Editing a minibinder against a Paenibacillus RNA polymerase domain

The surface this binder covers is a patch of strands with aromatic side chains, bordered by loops and helices and dotted with arginines. It belongs to a Paenibacillus protein annotated as the C-terminal domain of the RNA polymerase alpha chain. Every structure and every effect on binding described here is computed, not measured.

Target sequence: MSEHTIIPLTISHSLIAAEWDSERNKKLTPDDVHAASHRRAWWVCQYGHVEFNPVRIRVRDIGCAACKSARWKKEMAERIKLRHELEGTFKDLEYHPEMSLKEIFKVTTPMEGSLDDLINKKVEARIYNCLLRARLDTVDEILELNYEELCRVRNLGDLSIRRLYEVLKDYASKNADSLSSES

The starting design, a helical minibinder of 73 residues: MDELEGFEKEFKKNPDLAKNILADIKEELSKFKGDEEAERLYKQMLKAVKSNDPKKLFEAMNLLEKLLELREQ

Computed backbone of the complex, before any changes:
């Protein structure tokens, strides 16, 4: 069977096809090539590395060559540090214990949702029960808390606070984007 | 033409671009020993790199890529 001749890259290797640089490739699309093609294309990875490789080599090497370099590992560590400084992190929560989660996540409008919308009580029962006992029934109420207040929630330990932080971050990003201007 | 303009811009910005292209092609050509047409196009690419001519490099590279696709039957 000739899967290379009938299966476009978009279908056979969706993660690699996602790195296709549509702007630089102009009329050429990942649907126009198969995984073994010698055709060169422009690629941009999630970290912004721009490369110009044949499709077959991009597939063989499983994505971006620059991401595998020691130089990039050093640059990624520096970017992670900078991201923590600019976008809020768990360390920012600890370092500025009076700053609310709302301020850290830069949420400027009231956030809709209940505790049930935020937390799957079958998966995160400990966190759910701690917040419910504290009478924190809405996402917006939880976003008003700072680190000092989170530490006062009975039975909500450091690991639970870290998990809650990540859950809230994910929730806020998904629920702020559909009707609001981004800044 | 638009692809060529993009290539020329990146050629100017990235001194390693030509080297990476030639390395990939050299690896590919090992499977086609004795192919005079492929070797001629590769020599055109080398000449274009030596003369710092991204347009000629782009054109020869595209022709060589089409040739290699044809040979892979």
């Amino acid at each position: 069977m000739s899967e290379h001749t009938i299966i476009p890259l978009t279908i056979s290797h969706s993660l690699i096809a996602a790195e296709w640089d549509s702007e630089r490739n102009k009329k050429l699309t990942p649907d126009d090539v198969h995984a073994a093609s010698h055709r060169r294309a422009w690629w941009v990875c999630q970290y912004g590395h721009v490369e110009f490789n044949p499709v077959r080599i991009r597939v063989r090497d499983i994505g971006c060559a620059a991401c595998k370099s020691a130089r990039w590992k050093k640059e990624m560590a520096e970017r992670i540090k900078l991201r923590h400084e600019l976008e809020g992190t768990f360390k920012d929560l600890e370092y500025h214990p009076e700053m609310s989660l709302k301020e850290i996540f830069k949420v400027t409008t009231p956030m809709e949702g209940s505790l049930d919308d935020l937390i799957n009580k079958k998966v995160e029962a400990r966190i759910y029960n701690c917040l419910l006992r504290a009478r924190l029934d809405t996402v917006d109420e939880i976003l008003e808390l700072n680190y000092e207040e989170l530490c006062r929630v009975r039975n909500l330990g450091d690991l639970s606070i870290r998990r809650l932080y990540e859950v809230l971050k994910d929730y806020a990003s998904k629920n702020a984007d559909s009707l609001s201007s981004e800044s | 033409m638009d692809e060529l303009e993009g290539f020329e811009k990146e050629f100017k910005k990235n001194p390693d671009l030509a080297k990476n292209i030639l390395a990939d092609i050299k690896e590919e050509l090992s499977k086609f020993k004795g192919d005079e047409e492929a070797e001629r196009l590769y020599k055109q690419m080398l000449k274009a790199v030596k003369s710092n001519d991204p347009k000629k490099l782009f054109e020869a590279m595209n022709l060589l890529e089409k040739l290699l696709e044809l040979r892979e039957q």

The binder's first helix lies against target R24, W42 and F52, its second runs past R40 and P54 toward R56 and R60, and its fourth meets H38 and R40. Each new design is made from the best so far, the incumbent, and compared with it.

The first design is F32→Y, at a binder loop position with no steady target contact. Predicted binding is about the same. The tyrosine only grazes target H38, probably too lightly to matter, and F32 stays.

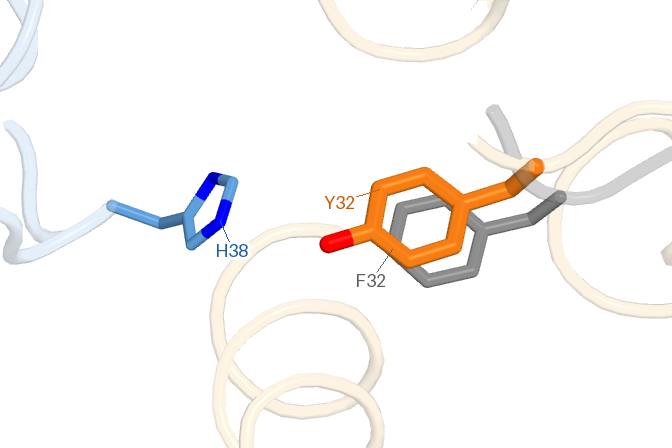
F32→Y beside target H38, with the old side chain gray, the new one orange and the target blue. Each close-up shows one of several predicted models, with close polar atoms joined by dashes; only those that persist from model to model count as bonds in the text.

D24→W replaces a second-helix aspartate that forms a salt bridge with target R40 and rests against P54 and I57. This design comes out ahead in the prediction and becomes the incumbent. The tryptophan lies across target N53, P54 and I57, where its broad ring plausibly buries more nonpolar surface. The whole binder also shifts: its I21 loses its hold on target R40 and F52, its E3 picks up both, and its E10 reaches V50. Some of the gain may come from this rearrangement.

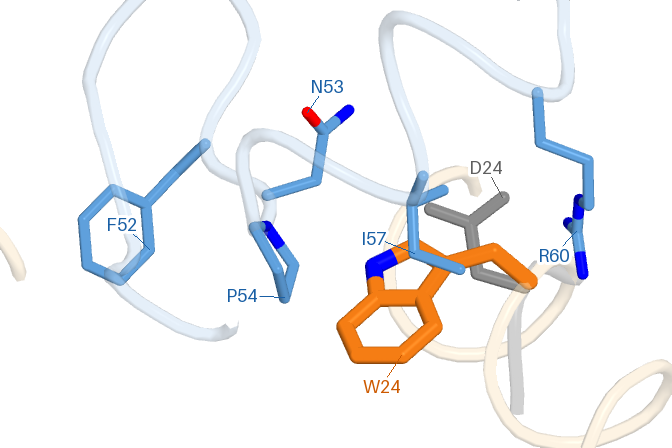
D24→W with target N53, P54 and I57, the old binder laid onto the new pose.

On the fourth helix, E65→M removes a glutamate that leans on target R40 and pairs with its charge. The edit is predicted to weaken binding severely, and no reliable pose emerges. Methionine has similar reach but no charge, which suggests that the salt bridge is what matters here.

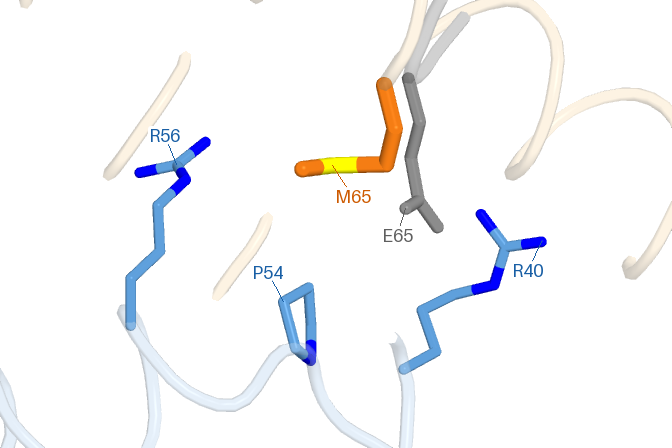
E65→M with target R40, P54 and R56.

E28→I changes a second-helix glutamate that bridges to target R56 and R60 and touches I57. The design ranks about level with the incumbent and is not kept. Isoleucine gives up the salt bridges but still touches I57, while binder W24 gains a hydrogen bond to the backbone of target F52. Gains and losses may cancel, or these bridges may be worth little.

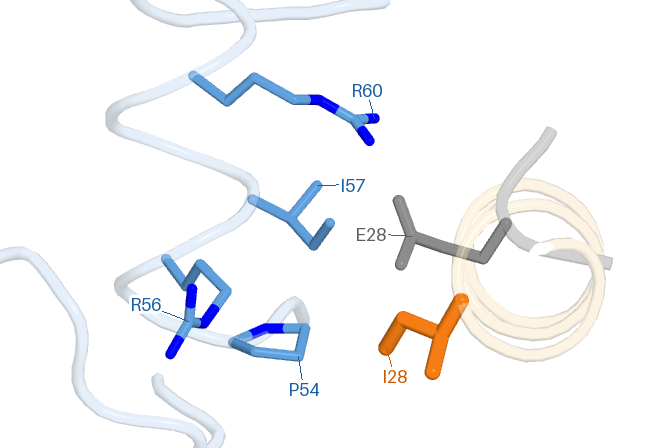
E28→I among target R56, I57 and R60.

Next comes M61→E, where the fourth helix rests a methionine on target F52. This is computed to be strongly unfavorable, leaving the binder without a dependable placement. A likely reason is the cost of taking a carboxylate out of water and pressing it against a nonpolar ring.

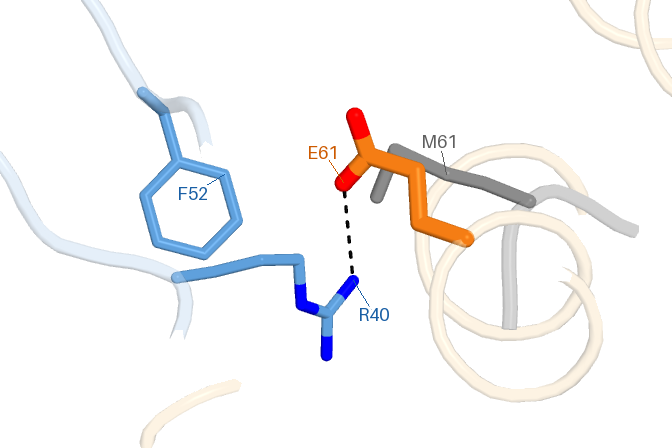
M61→E near target R40 and F52.

F7→M alters a first-helix phenylalanine that sits against target W42 and F52. The design ranks lower. Methionine keeps F52 but loses W42, and binder N20 loses a hydrogen bond to target E51. A flat ring seems to span the target's aromatics better than a flexible chain does.

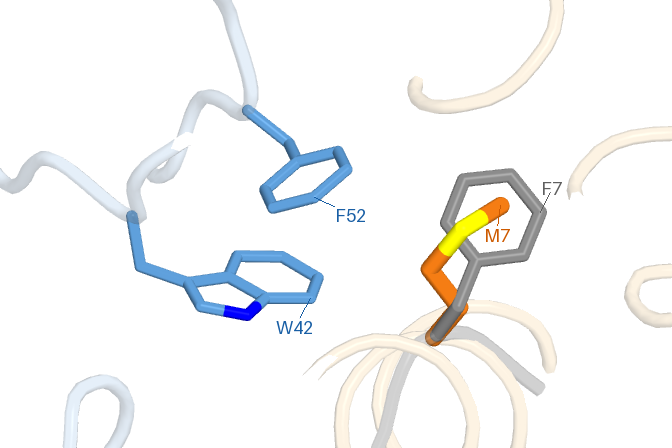
F7→M with target W42 and F52.

One turn along, E10→D shortens a glutamate that pairs with target R24 and lies against W42 and V50. The edit is predicted to impair binding. Aspartate retains the salt bridge and W42 but no longer reaches V50, and binder E3 and F58 slip off target F52. Since the charge is unchanged, length appears to count.

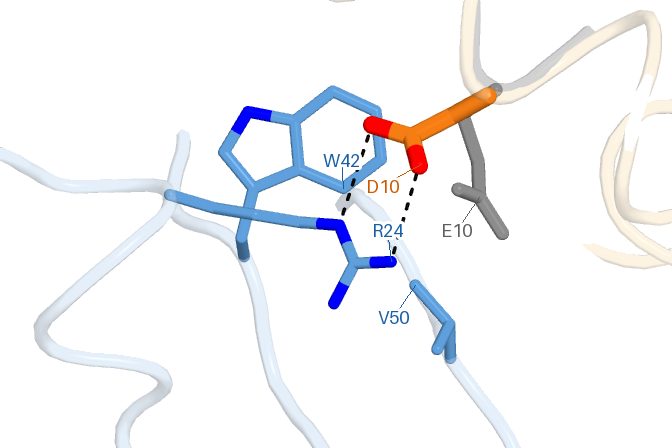
E10→D with target R24, W42 and V50.

E3→R reverses the charge of a binder residue that bridges to target R40 and touches F52. It comes out far behind in the prediction, with no trustworthy pose. Repulsion between the new arginine and R40 is the simplest explanation.

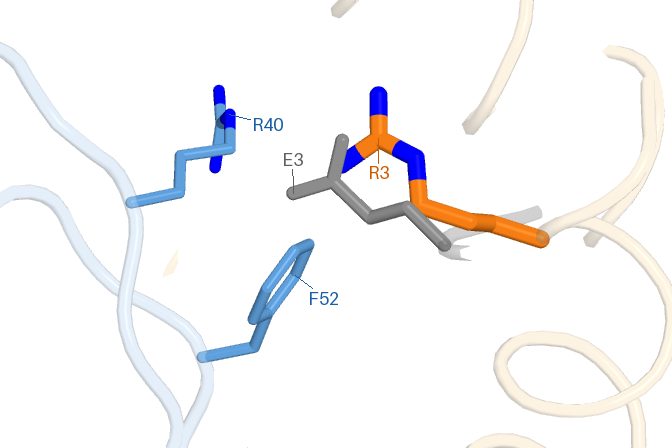
E3→R beside target R40 and F52.

The next design is N14→L + L17→Y + N62→W + E69→S. In the incumbent, N14 hydrogen-bonds to the backbone of target V50, L17 touches W42 and E51, N62 hydrogen-bonds to R40, and E69 rests on H38. The combination ranks far lower, and its placement is uncertain. Lost hydrogen bonds or added bulk could be responsible, but no single edit can be blamed.

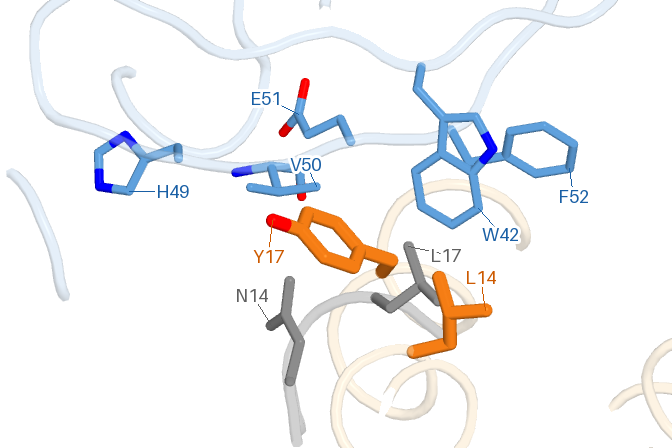
L17→Y and N14→L near target W42, V50 and E51, laid onto the earlier pose.

E3→F + L17→A + N20→E + E65→Y changes the binder glutamates paired with target R40, the leucine against W42 and E51, and the asparagine bonded to E51. Together they are predicted to weaken binding greatly, and no convincing complex forms. R40 loses its acidic partners while a new negative charge lands near target E51, and either could hurt.

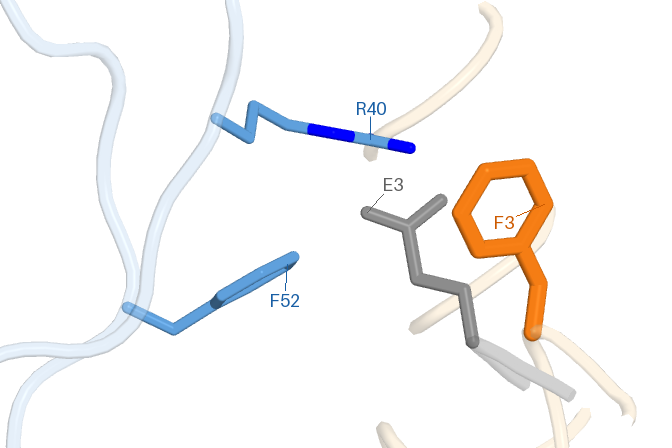
E3→F with target R40 and F52, laid onto the earlier pose.

In E3→A + W24→E + E28→L + E65→T, the same partners of target R40 change, along with the tryptophan over N53, P54 and I57 and the glutamate facing R56 and R60. The set is computed to be highly unfavorable and yields no reliable pose. Removing both the salt bridges and the large ring plausibly leaves too little anchorage, though their shares cannot be separated. The incumbent still carries only D24→W.

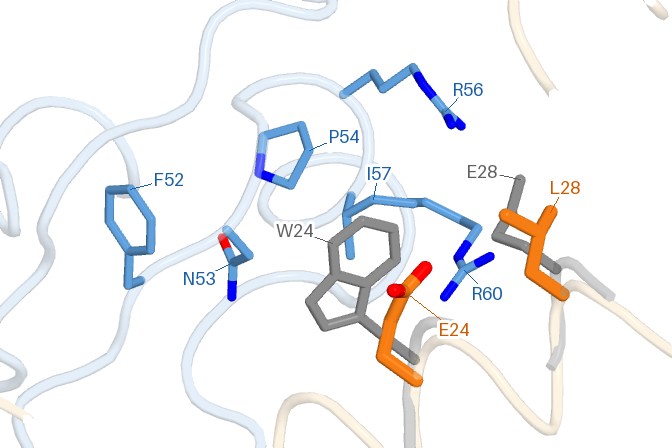
W24→E and E28→L near target P54, R56, I57 and R60, laid onto the earlier pose.

I21→V trims a second-helix residue that now only brushes target F52. The edit is predicted to strengthen binding, and this design becomes the incumbent. Although smaller, valine settles against F52, and binder N20 and W24 both gain hydrogen bonds to that residue's backbone. Binder N14 and N20 give up their bonds to target V50 and E51, respectively. Removing a little bulk may let the helix sit more snugly on the strand.

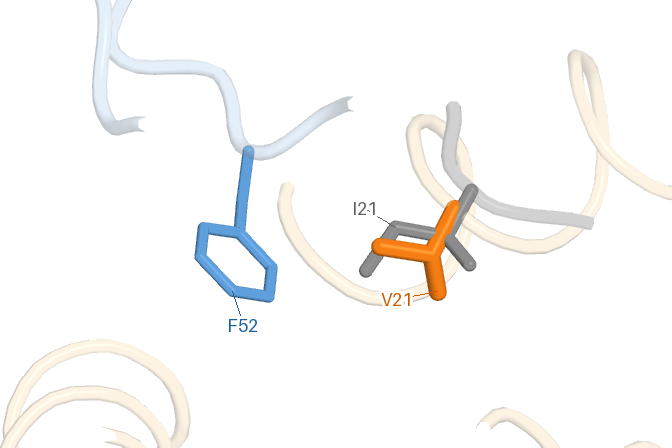
I21→V beside target F52.

W24→F swaps out the binder ring that covers target N53, P54 and I57 and now bonds to the F52 backbone. The design falls far behind in the prediction, with no dependable pose. Phenylalanine is smaller and lacks the indole NH, so the position probably rewards tryptophan's size, its hydrogen bond, or both.

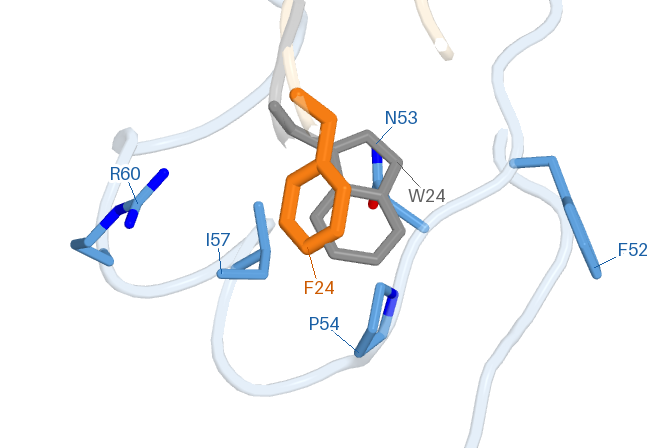
W24→F with target F52, N53, P54 and I57, laid onto the earlier pose.

F7→I + E10→D + E28→D + E65→A involves the binder's phenylalanine on target W42 and F52, plus its glutamates facing R24, the R56 and R60 pair, and R40. These edits are predicted to impair binding sharply, and the binder cannot be placed with confidence. That fits the earlier single edits at positions 7, 10 and 65, but leaves the effect of shortening E28 unknown.

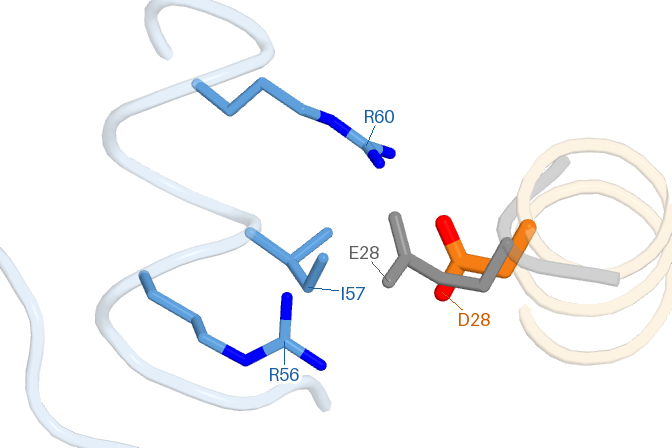
E28→D with target R56, I57 and R60, laid onto the earlier pose.

D2→E + G6→V + L68→M + E69→D edits both ends of the binder. D2 and L68 have no steady target contact, G6 just skims target W42, and E69 touches and hydrogen-bonds to H38. The design ranks higher and becomes the incumbent. E2 now reaches target K26, V6 nestles against R24 and W42, D69 keeps the bond to H38, and M68 still makes no lasting contact. Valine filling space that glycine leaves empty is an appealing explanation, but no design tests it alone.

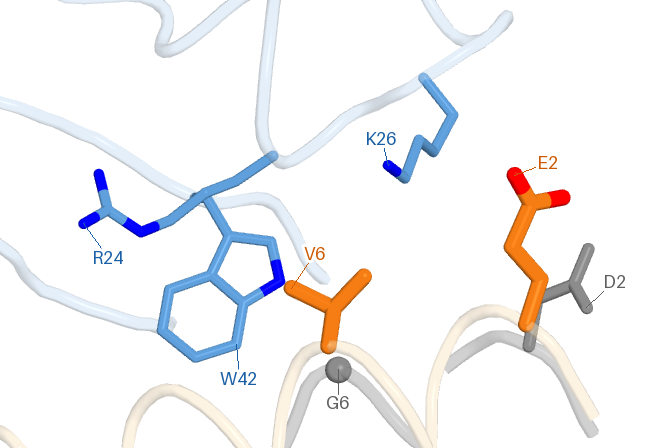
G6→V and D2→E with target R24, K26 and W42.

That design is the best overall. It carries D2→E + G6→V + I21→V + D24→W + L68→M + E69→D, ranks far higher than the start, and has a confidently predicted interface.

Final sequence: MEELEVFEKEFKKNPDLAKNVLAWIKEELSKFKGDEEAERLYKQMLKAVKSNDPKKLFEAMNLLEKLMDLREQ

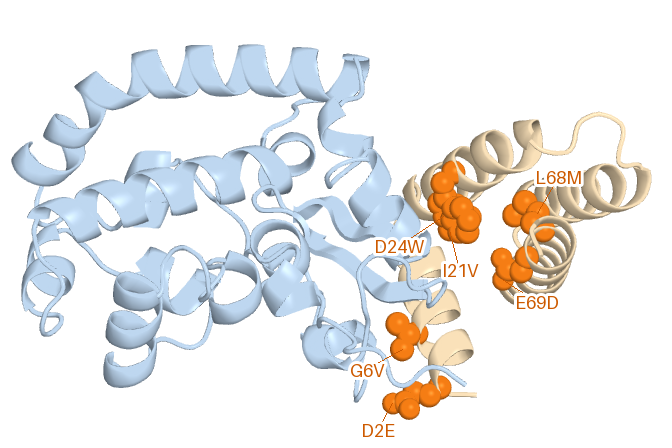
The final complex, with the target pale blue, the binder pale orange and side chains that differ from the start as orange spheres.

The predictions favor a binder that covers target W42 and F52 with well-fitted nonpolar side chains: an aromatic ring at binder position 7, a compact valine at 21, and methionine rather than an acid at 61. Beside that core they favor tryptophan at 24, lying over target N53, P54 and I57 and hydrogen-bonding to the F52 backbone.

Around the core, they favor glutamates at binder positions 3 and 65 to pair with target R40, and another at 10, long enough to meet both R24 and V50. Extra packing from binder positions 2 and 6 may help, though it is tested only in combination, while 28 tolerates isoleucine and 32 tolerates tyrosine. The changes to avoid are removing or reversing the charges facing target R40, putting a charge at binder position 61, and cutting back the side chains at 7, 10 or 24, even by substitutions that look conservative.